The binder covers a surface of ATP phosphoribosyltransferase from Synechococcus sp. that combines an exposed β-strand edge, a neighbouring hydrophobic patch and a rim of charged side chains. The binder is an 88-residue miniprotein with two strands and two helices. All structures and outcomes here are computed, so each change in binding is a prediction and not a measurement.

Target sequence: MITVALAKGALLRESVERFQAAGLDFSAVLDPDNRQLMVPSTCGRARALLVRNGDVPVYVAYGQAQLGIVGYDVLREHQMPVAHLVDLGFGGCRMSVAVKNTSGYTRATDLPPHCRVASKFTRCARQYFDSIDLPVELVHLTGSVELGPITGIAEAIVDLVATGRTLRDNGLVAIEDLFHTTARLVGHPLALRLDQGELQSIIDVMQRSPHDAVGVN

Starting binder: GIKYKPVEITVPFTREMLAEFEAWLERMEKEAAEDALEDEEDTDESIRAVREKYEALKAEFEAQPGAEALPVAFVFMVVLRPGETPNQ

Predicted starting complex, target first:
């Protein structure tokens, strides 16, 4: 029985669609009345484990799931020992430095040395600020990073930005991008080494985009 | 791993900041109510605690109608640098 870890939230619908294209229908997890955390595929060959974003790489690394779909941002932050199999190309946004629009900062090097930067993604932020030789104090906030600049406890945040509307609604503006993130298919390394073709057939289909026919007339 | 230390940060909190805080809080409460499928469960408990903090700050300003700013202390978890000890 193949177990796949699916992330709750923004990636879920497209994750289900991509597995359905590979012959594994987990559409029951999309039912708003669904209360199950583990849902079998309609064919019975596999099951979906519905978990938080941050937990997907943990379940895959420890072998409770053989495959999982999770954002590159989460993979970059947690660095769990999983195989990175496919860039699925959906759920795209940017990891960015943002500041109050009244601050006058226009790039990350404008920030005062040793200022506080709030982020959920403290490993990504540490790596970035080290790469530009700017000493900062990282404040770990898990769900309220905008509160850092609003309360004056931080000069900047590092967070995900799609359109920038959420930032603008909070009087913030992105001034620098760290990297782009999309949904990624990941696998448990031992399961991949022992695979008799079942996992590889799924991986092969998932490498193909439904719209990958570039230049089709 | 990443290691953390608690840090107390005191800010001169203004009435404008209080208004920004309320506006932000109302947006977050609306978003938390709209979708249970996101990774928001821990955030919902945090939002409720933040609402309580906002109401306490609002009451302090109402008790001092002439004050333009009040000192407000926050305790946050700050990331330690490699080799740094928690008591620095």
């Amino acid at each position: 029985m193949i177990t796949v870890a699916l992330a709750k939230g923004a990636l879920l619908r497209e994750s289900v669609e991509r597995f359905q294209a590979a012959g594994l229908d987990f559409s029951a997890v999309l039912d708003p009345d669904n209360r199950q955390l583990m849902v079998p595929s309609t064919c019975g060959r596999a099951r979906a484990l519905l978990v938080r974003n941050g937990d997907v790489p943990v379940y895959v690394a420890y072998g409770q799931a053989q495959l999982g779909i999770v954002g590159y941002d989460v993979l970059r932050e947690h660095q769990m020992p999983v195989a990175h199999l496919v860039d699925l190309g959906f759920g795209g946004c940017r990891m960015s430095v943002a500041v109050k629009n009244t601050s006058g900062y226009t790039r990350a090097t404008d920030l005062p040395p040793h200022c506080r930067v709030a982020s959920k993604f403290t490993r990504c932020a540490r790596q970035y600020f080290d790469s530009i030789d700017l000493p900062v104090e990282l404040v770990h906030l898990t769900g309220s990073v905008e509160l850092g600049p609003i309360t004056g406890i931080a000069e900047a945040i590092v967070d995900l930005v799609a359109t920038g509307r959420t930032l603008r609604d909070n009087g913030l503006v992105a001034i620098e991008d760290l990297f782009h993130t999309t949904a990624r298919l990941v696998g448990h390394p031992l399961a991949l080494r022992l695979d008799q073709g079942e996992l590889q057939s799924i991986i092969d289909v998932m490498q193909r985009s439904p719209h990958d026919a570039v230049g089709v007339n | 791993g990443i290691k953390y230390k608690p840090v107390e940060i005191t800010v001169p909190f203004t009435r404008e900041m209080l208004a920004e805080f309320e506006a932000w809080l109302e947006r977050m409460e609306k978003e938390a109510a709209e979708d249970a499928l996101e990774d928001e469960e821990d955030t919902d408990e945090s939002i409720r605690a933040v609402r309580e903090k906002y109401e306490a700050l609002k009451a302090e300003f109402e008790a001092q109608p002439g004050a333009e700013a009040l000192p407000v202390a926050f305790v946050f978890m700050v990331v330690l640098r490699p080799g740094e000890t928690p008591n620095q």

In the starting model, the binder's second strand pairs with the target's strand edge, through backbone hydrogen bonds from binder M77 and V79 to target H140 and L138. The binder's first helix lays F21 and W24 against target L147, while its E20 forms a salt bridge with target K100. Each variant is made from, and compared with, the baseline, meaning the best design up to that point.

## Variant 1: M17D/E41D

M17D/E41D is a poorer predicted binder than the start. Binder M17, in the first helix, only grazes target I150, T151 and G152, and aspartate there keeps no lasting contact. Binder loop position 41 has no steady partner before or after. The contacts explain little, though a charge beside a hydrophobic patch may be costly because it gives up water without gaining a partner.

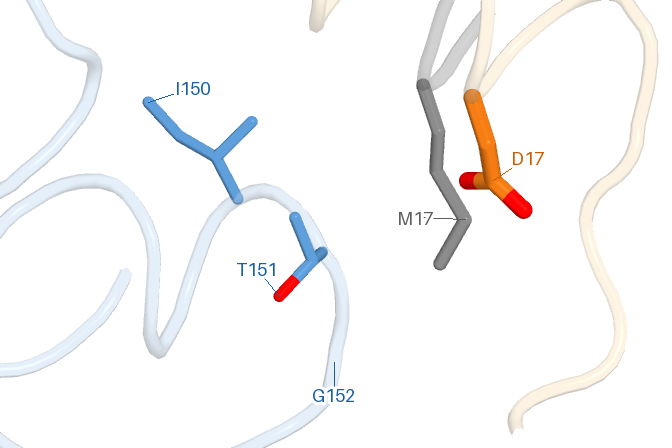
M17D beside target I150, T151 and G152, with the old side chain in gray, the new one in orange and target residues in blue. These views use one predicted model apiece and draw its polar contacts as dashes; the text follows the consensus of the predictions, so the two can differ.

## Variant 2: E20Q/W24R/R27V

E20Q/W24R/R27V, all in the first helix, brings a large predicted loss. In the baseline, binder E20 pairs with target K100, binder W24 rests on target S144, L147 and I150, and binder R27 hydrogen-bonds to target N170 and the D169 backbone. The variant cannot be placed reliably on the target. Replacing a broad aromatic ring with a charge plausibly spoils the hydrophobic fit, but no mutation can be blamed individually.

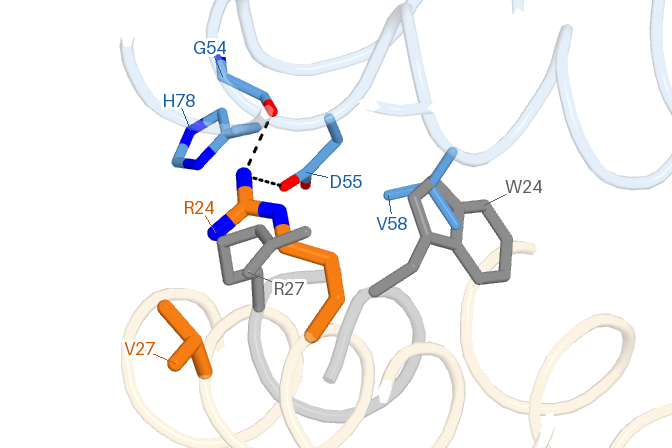
W24R and R27V with target G54, D55, V58 and H78, the old binder superposed on the new pose.

## Variant 3: R27K/D39E

R27K/D39E leaves predicted affinity about the same and is not kept. The binder's lysine retains the hydrogen bond to the target D169 backbone but lets go of N170. In the binder loop, D39 only brushes target K8, whereas the longer E39 forms a salt bridge with target R35. These changes may offset each other, or both may matter little.

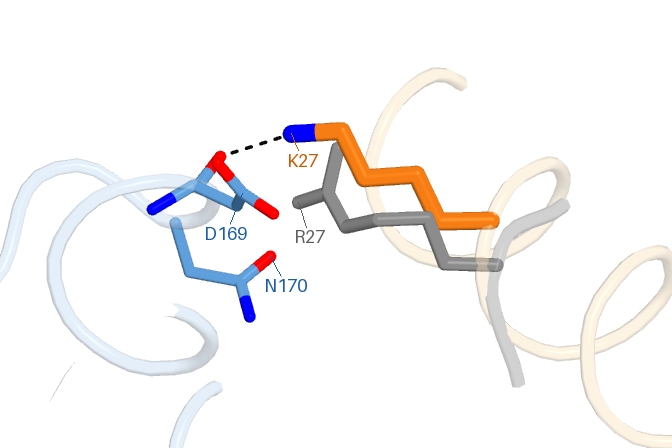
R27K beside target D169 and N170.

## Variant 4: Y4L/D42E

Y4L/D42E comes out level in the prediction, so the baseline stays. On the binder's first strand, Y4 hydrogen-bonds to target T122 and lies against H140; leucine has no hydroxyl and hardly reaches that histidine. Binder loop residue 42 trades a salt bridge with target R52 for one with K120, plus a backbone hydrogen bond to G143. The new loop contacts may compensate for the missing tyrosine.

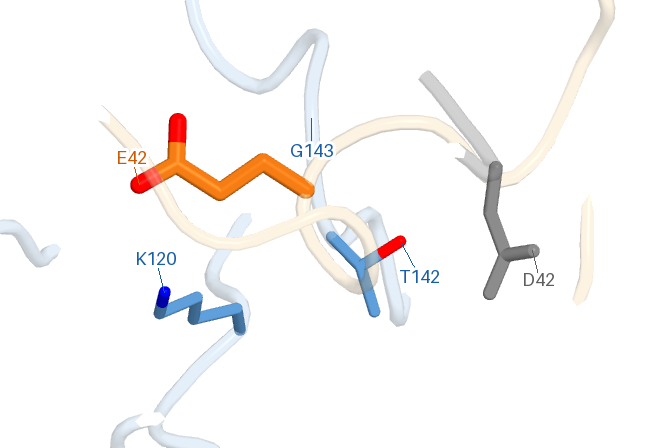
D42E with target K120, T142 and G143, the old binder superposed on the new pose.

## Variant 5: R27Q/E38Y

With R27Q/E38Y, predicted binding is essentially unchanged, and the start remains the baseline. Binder Q27 gives up the arginine's contacts with target D169 and N170. In the binder loop, E38 touches target G9, while Y38 nestles against target L12, V29 and L50 and hydrogen-bonds to N34 and nearby backbone. A richer set of contacts need not improve the prediction.

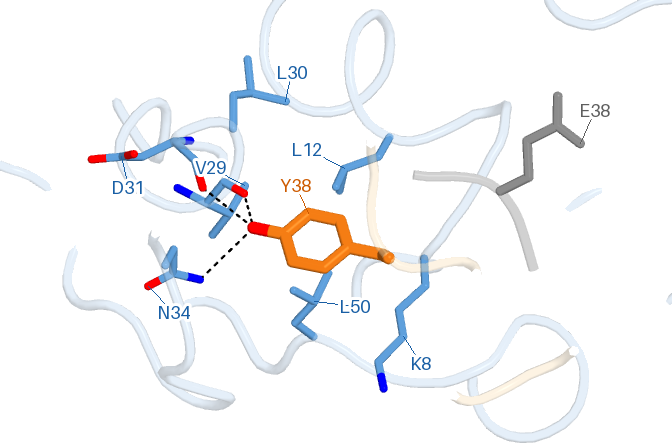
E38Y among target K8, L12, V29, L30, D31, N34 and L50, the old binder superposed on the new pose.

## Variant 6: F76I/M77Q

F76I/M77Q, in the second strand, brings a large predicted gain and becomes the baseline. Binder I76 keeps the phenylalanine's contacts with target V139 and I153 but no longer reaches L141. Binder Q77 preserves the backbone hydrogen bond to target H140. Elsewhere, binder V11, M17 and W24 settle against target G152, T151 and E146, respectively. Isoleucine is smaller and favors strands, so it may let the binder seat more closely, although its effect cannot be separated from the glutamine's.

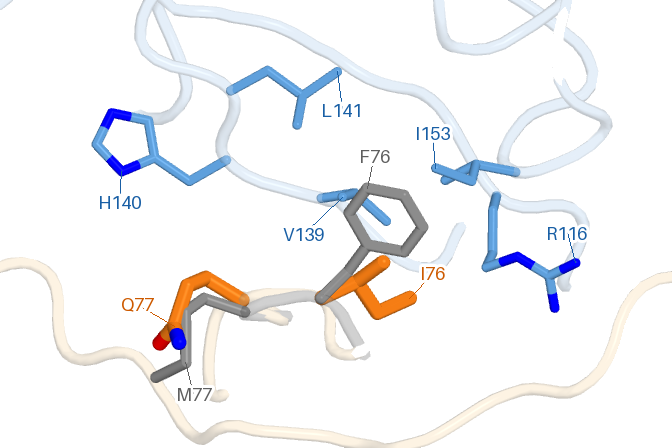
F76I and M77Q with target R116, V139, H140, L141 and I153.

## Variant 7: Q77E/V79E

Predicted affinity rises with Q77E/V79E, and both mutations are carried forward. Both strand positions keep their backbone pairing with the target. Binder E79 loses the valine's contact with target T122 but still lies against L138 and adds a salt bridge to R126. Binder D39 also gains a salt bridge to target K120. Matching the target's positive rim is a likely reason for the gain; binder E77 shows no new contact.

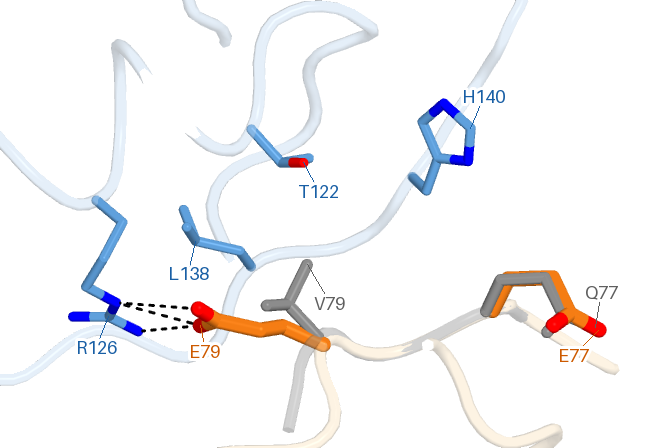
V79E and Q77E with target T122, R126, L138 and H140.

## Variant 8: M17I/E20G/L57I

M17I/E20G/L57I is expected to hurt binding and is dropped. Binder M17 now rests on target T151, which the shorter, branched isoleucine only skims. Glycine at binder position 20 removes the salt bridge to target K100 and may also loosen the first helix. Position 57, in the binder's second helix, has no steady target contact either way, so the first two mutations are the likelier causes.

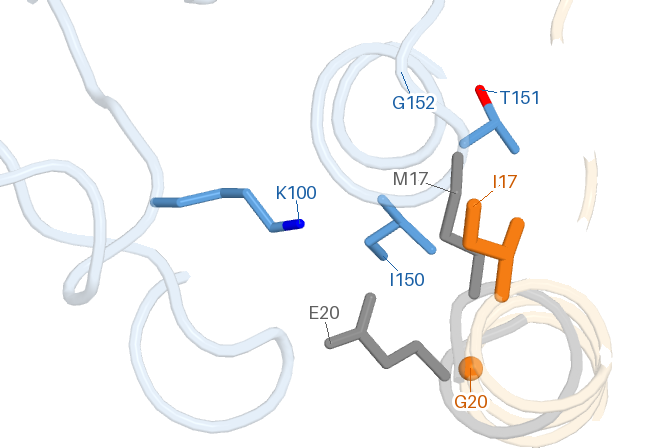
M17I and E20G with target K100, I150, T151 and G152.

## Variant 9: V78K/R81Q

V78K/R81Q makes no appreciable difference to the prediction and is not adopted. Binder strand residue 78 leans on target E137 as either valine or lysine, and no salt bridge appears. Binder Q81, in the loop beyond, removes a positive charge close to target R126 but also gives up most of the packing against it. Relief of that repulsion may be balanced by the lost contact.

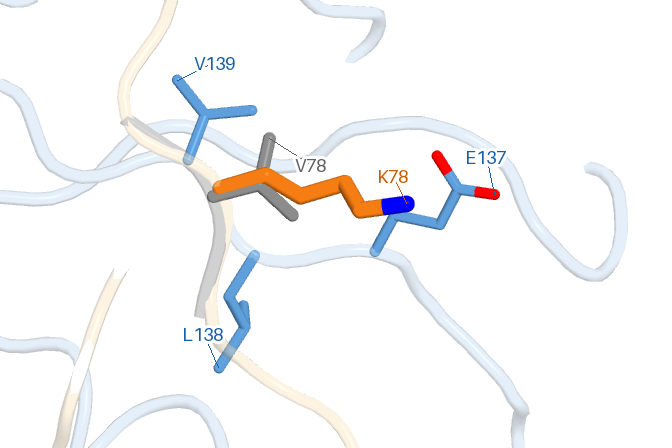
V78K beside target E137, L138 and V139.

## Variant 10: M17N/E20Q

M17N/E20Q comes out far behind in the prediction. The baseline has binder M17 against target T151 and binder E20 paired with target K100, whereas the variant has no dependable docked arrangement. Asparagine is shorter and more polar than methionine, and glutamine lacks glutamate's charge, so together they probably weaken the first helix's modelled hold.

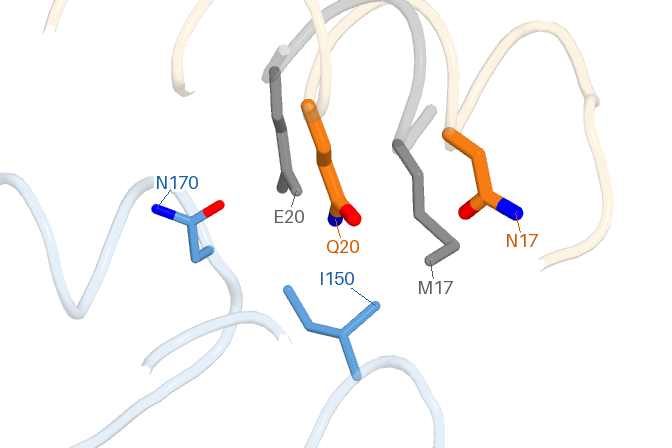
E20Q and M17N with target I150 and N170, the old binder superposed on the new pose.

## Variant 11: Y4F/E79P

With Y4F/E79P, predicted affinity falls. Binder F4 still sits against target T122 and H140 but lacks the hydroxyl that bonded to the threonine. Binder P79 touches target T122 and L138, yet loses the salt bridge to R126 and the backbone hydrogen bond to L138. Proline has no amide hydrogen to donate, which makes it a poor fit for a paired strand and a likely contributor here.

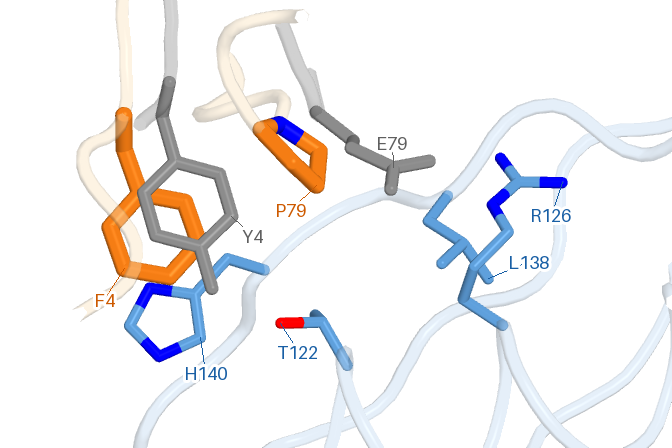
Y4F and E79P with target T122, R126, L138 and H140.

## Variant 12: F13M/E41D/D44A

F13M/E41D/D44A is a slightly better predicted binder and becomes the baseline. Binder M13, in the first strand, contacts target T151 as the phenylalanine did, and binder position 44, in the second helix, still has no steady partner. Binder D41 keeps the glutamate's contacts with target R52 and T142 and adds a salt bridge to K120. The shorter acid may fit better between these positive residues, though it is not tested alone.

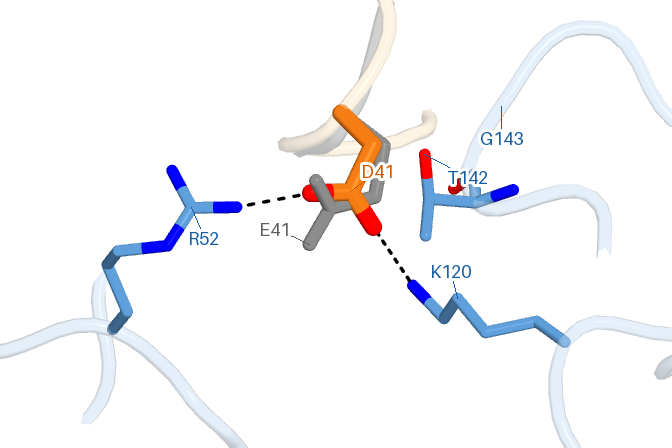
E41D with target R52, K120, T142 and G143.

## Variant 13: I2Q/E20G

Predicted affinity for I2Q/E20G falls sharply. In the baseline, I2 near the binder's N-terminus lies on target T122 and R123, and binder E20 pairs with target K100. The variant docks differently, with binder Q2 just reaching target D212 and binder G20 grazing target Y62 and G63. Losing a nonpolar contact and a charge pair together may leave too little to fix the original orientation.

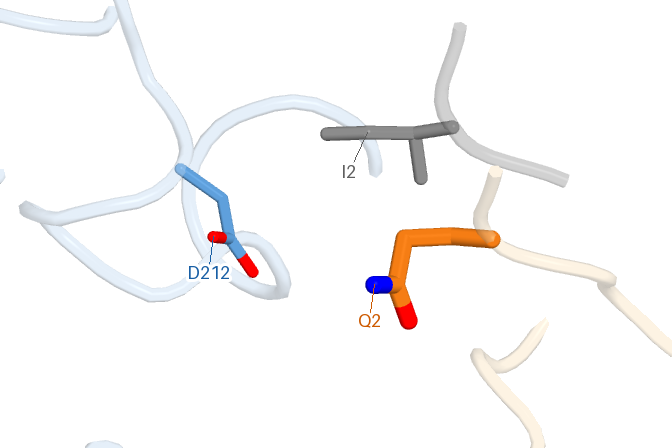
I2Q with target D212, the old binder superposed on the new pose.

## Variant 14: Y4N/M17I/E79Q

Y4N/M17I/E79Q is a much poorer predicted binder. Binder N4 loses the tyrosine's hold on target T122 and scarcely meets H140, while binder I17 makes only glancing contact with target I150 and T151. Binder Q79 keeps the strand pairing and hydrogen-bonds to target T122 and R126, but cannot form the salt bridge. Binder I2 also comes away from target T122 and R123, so several separate losses probably add up.

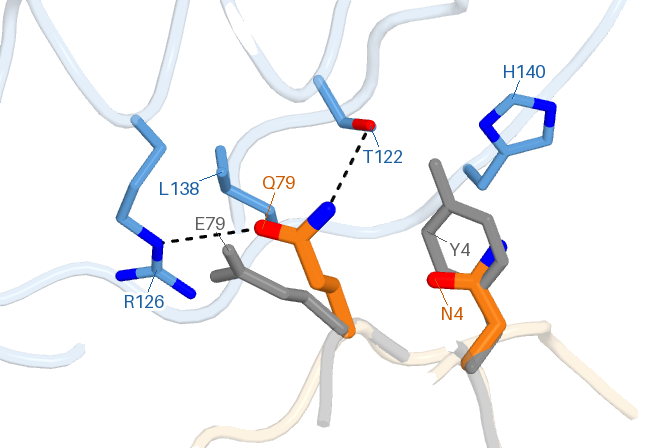
E79Q and Y4N with target T122, R126, L138 and H140.

## Variant 15: E20Y/F74D/R81Y

E20Y/F74D/R81Y is expected to hurt binding severely. The mutations remove salt bridges from binder E20 to target K100 and from binder R81 to target D130. They also put a charge on the second strand where binder F74 covers target T151 and I153. Any of these could matter, and the variant's placement is too uncertain to supply new contacts.

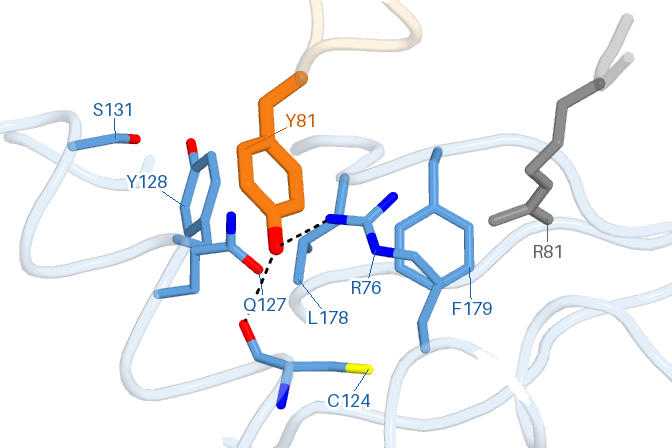
R81Y with target R76, C124, Q127, Y128, S131, L178 and F179, the old binder superposed on the new pose.

## Variant 16: E20Q/E77Q

E20Q/E77Q gives a predicted loss, and the baseline stands. Both mutations remove a negative charge while nearly preserving shape. Binder Q20 only brushes target K100 and I150, without the salt bridge, whereas binder Q77 keeps its backbone bond to target H140. This points toward position 20, though position 77 or rearranged contacts in the binder's acidic loop may contribute.

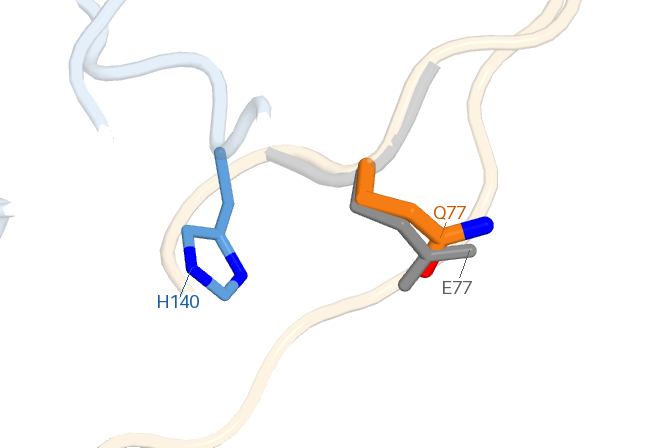
E77Q beside target H140.

## The best design and what the target wants

The best design is variant 12, which carries F13M/E41D/D44A/F76I/M77E/V79E and is a far better predicted binder than the start.

Final binder: GIKYKPVEITVPMTREMLAEFEAWLERMEKEAAEDALEDEDDTAESIRAVREKYEALKAEFEAQPGAEALPVAFVIEVELRPGETPNQ

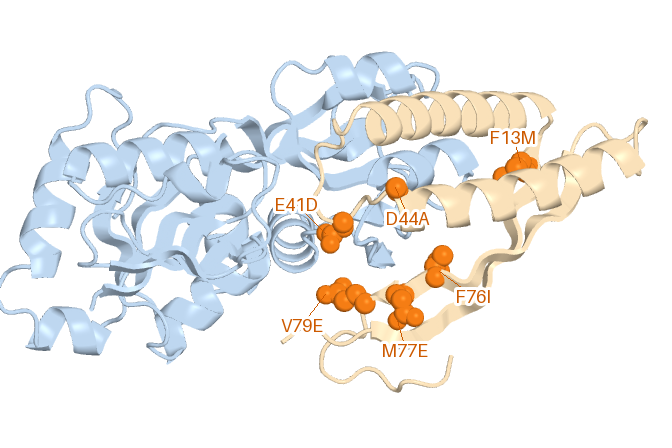
The whole final complex, with the target in pale blue, the binder in pale orange and side chains that differ from the start as orange spheres.

The predictions favor a binder strand that pairs through positions 77 and 79 with target H140 and L138. Nonpolar side chains belong beside this pairing, with binder F74 and I76 covering target V139, T151 and I153. The largest predicted gain comes when isoleucine replaces the bulkier ring at 76, together with a change at 77. Binder M17, F21 and W24 extend the nonpolar cover across target L147, I150 and T151, while binder I2 and Y4 rest around target T122.

At the rim, the predictions favor acids facing the target's positive residues: binder E20 at target K100, binder E79 at target R126, and binder D41 at target R52 and K120. Every variant that replaces binder E20 or M17 comes out behind, although neither is ever changed alone. Binder positions 27, 38, 39, 42 and 78 appear more tolerant.

The changes to avoid, as far as these combined mutations show, are removing the charge at binder position 20, placing charged or polar side chains against the hydrophobic patch, shortening the methionine at 17, and interrupting the paired strand with proline.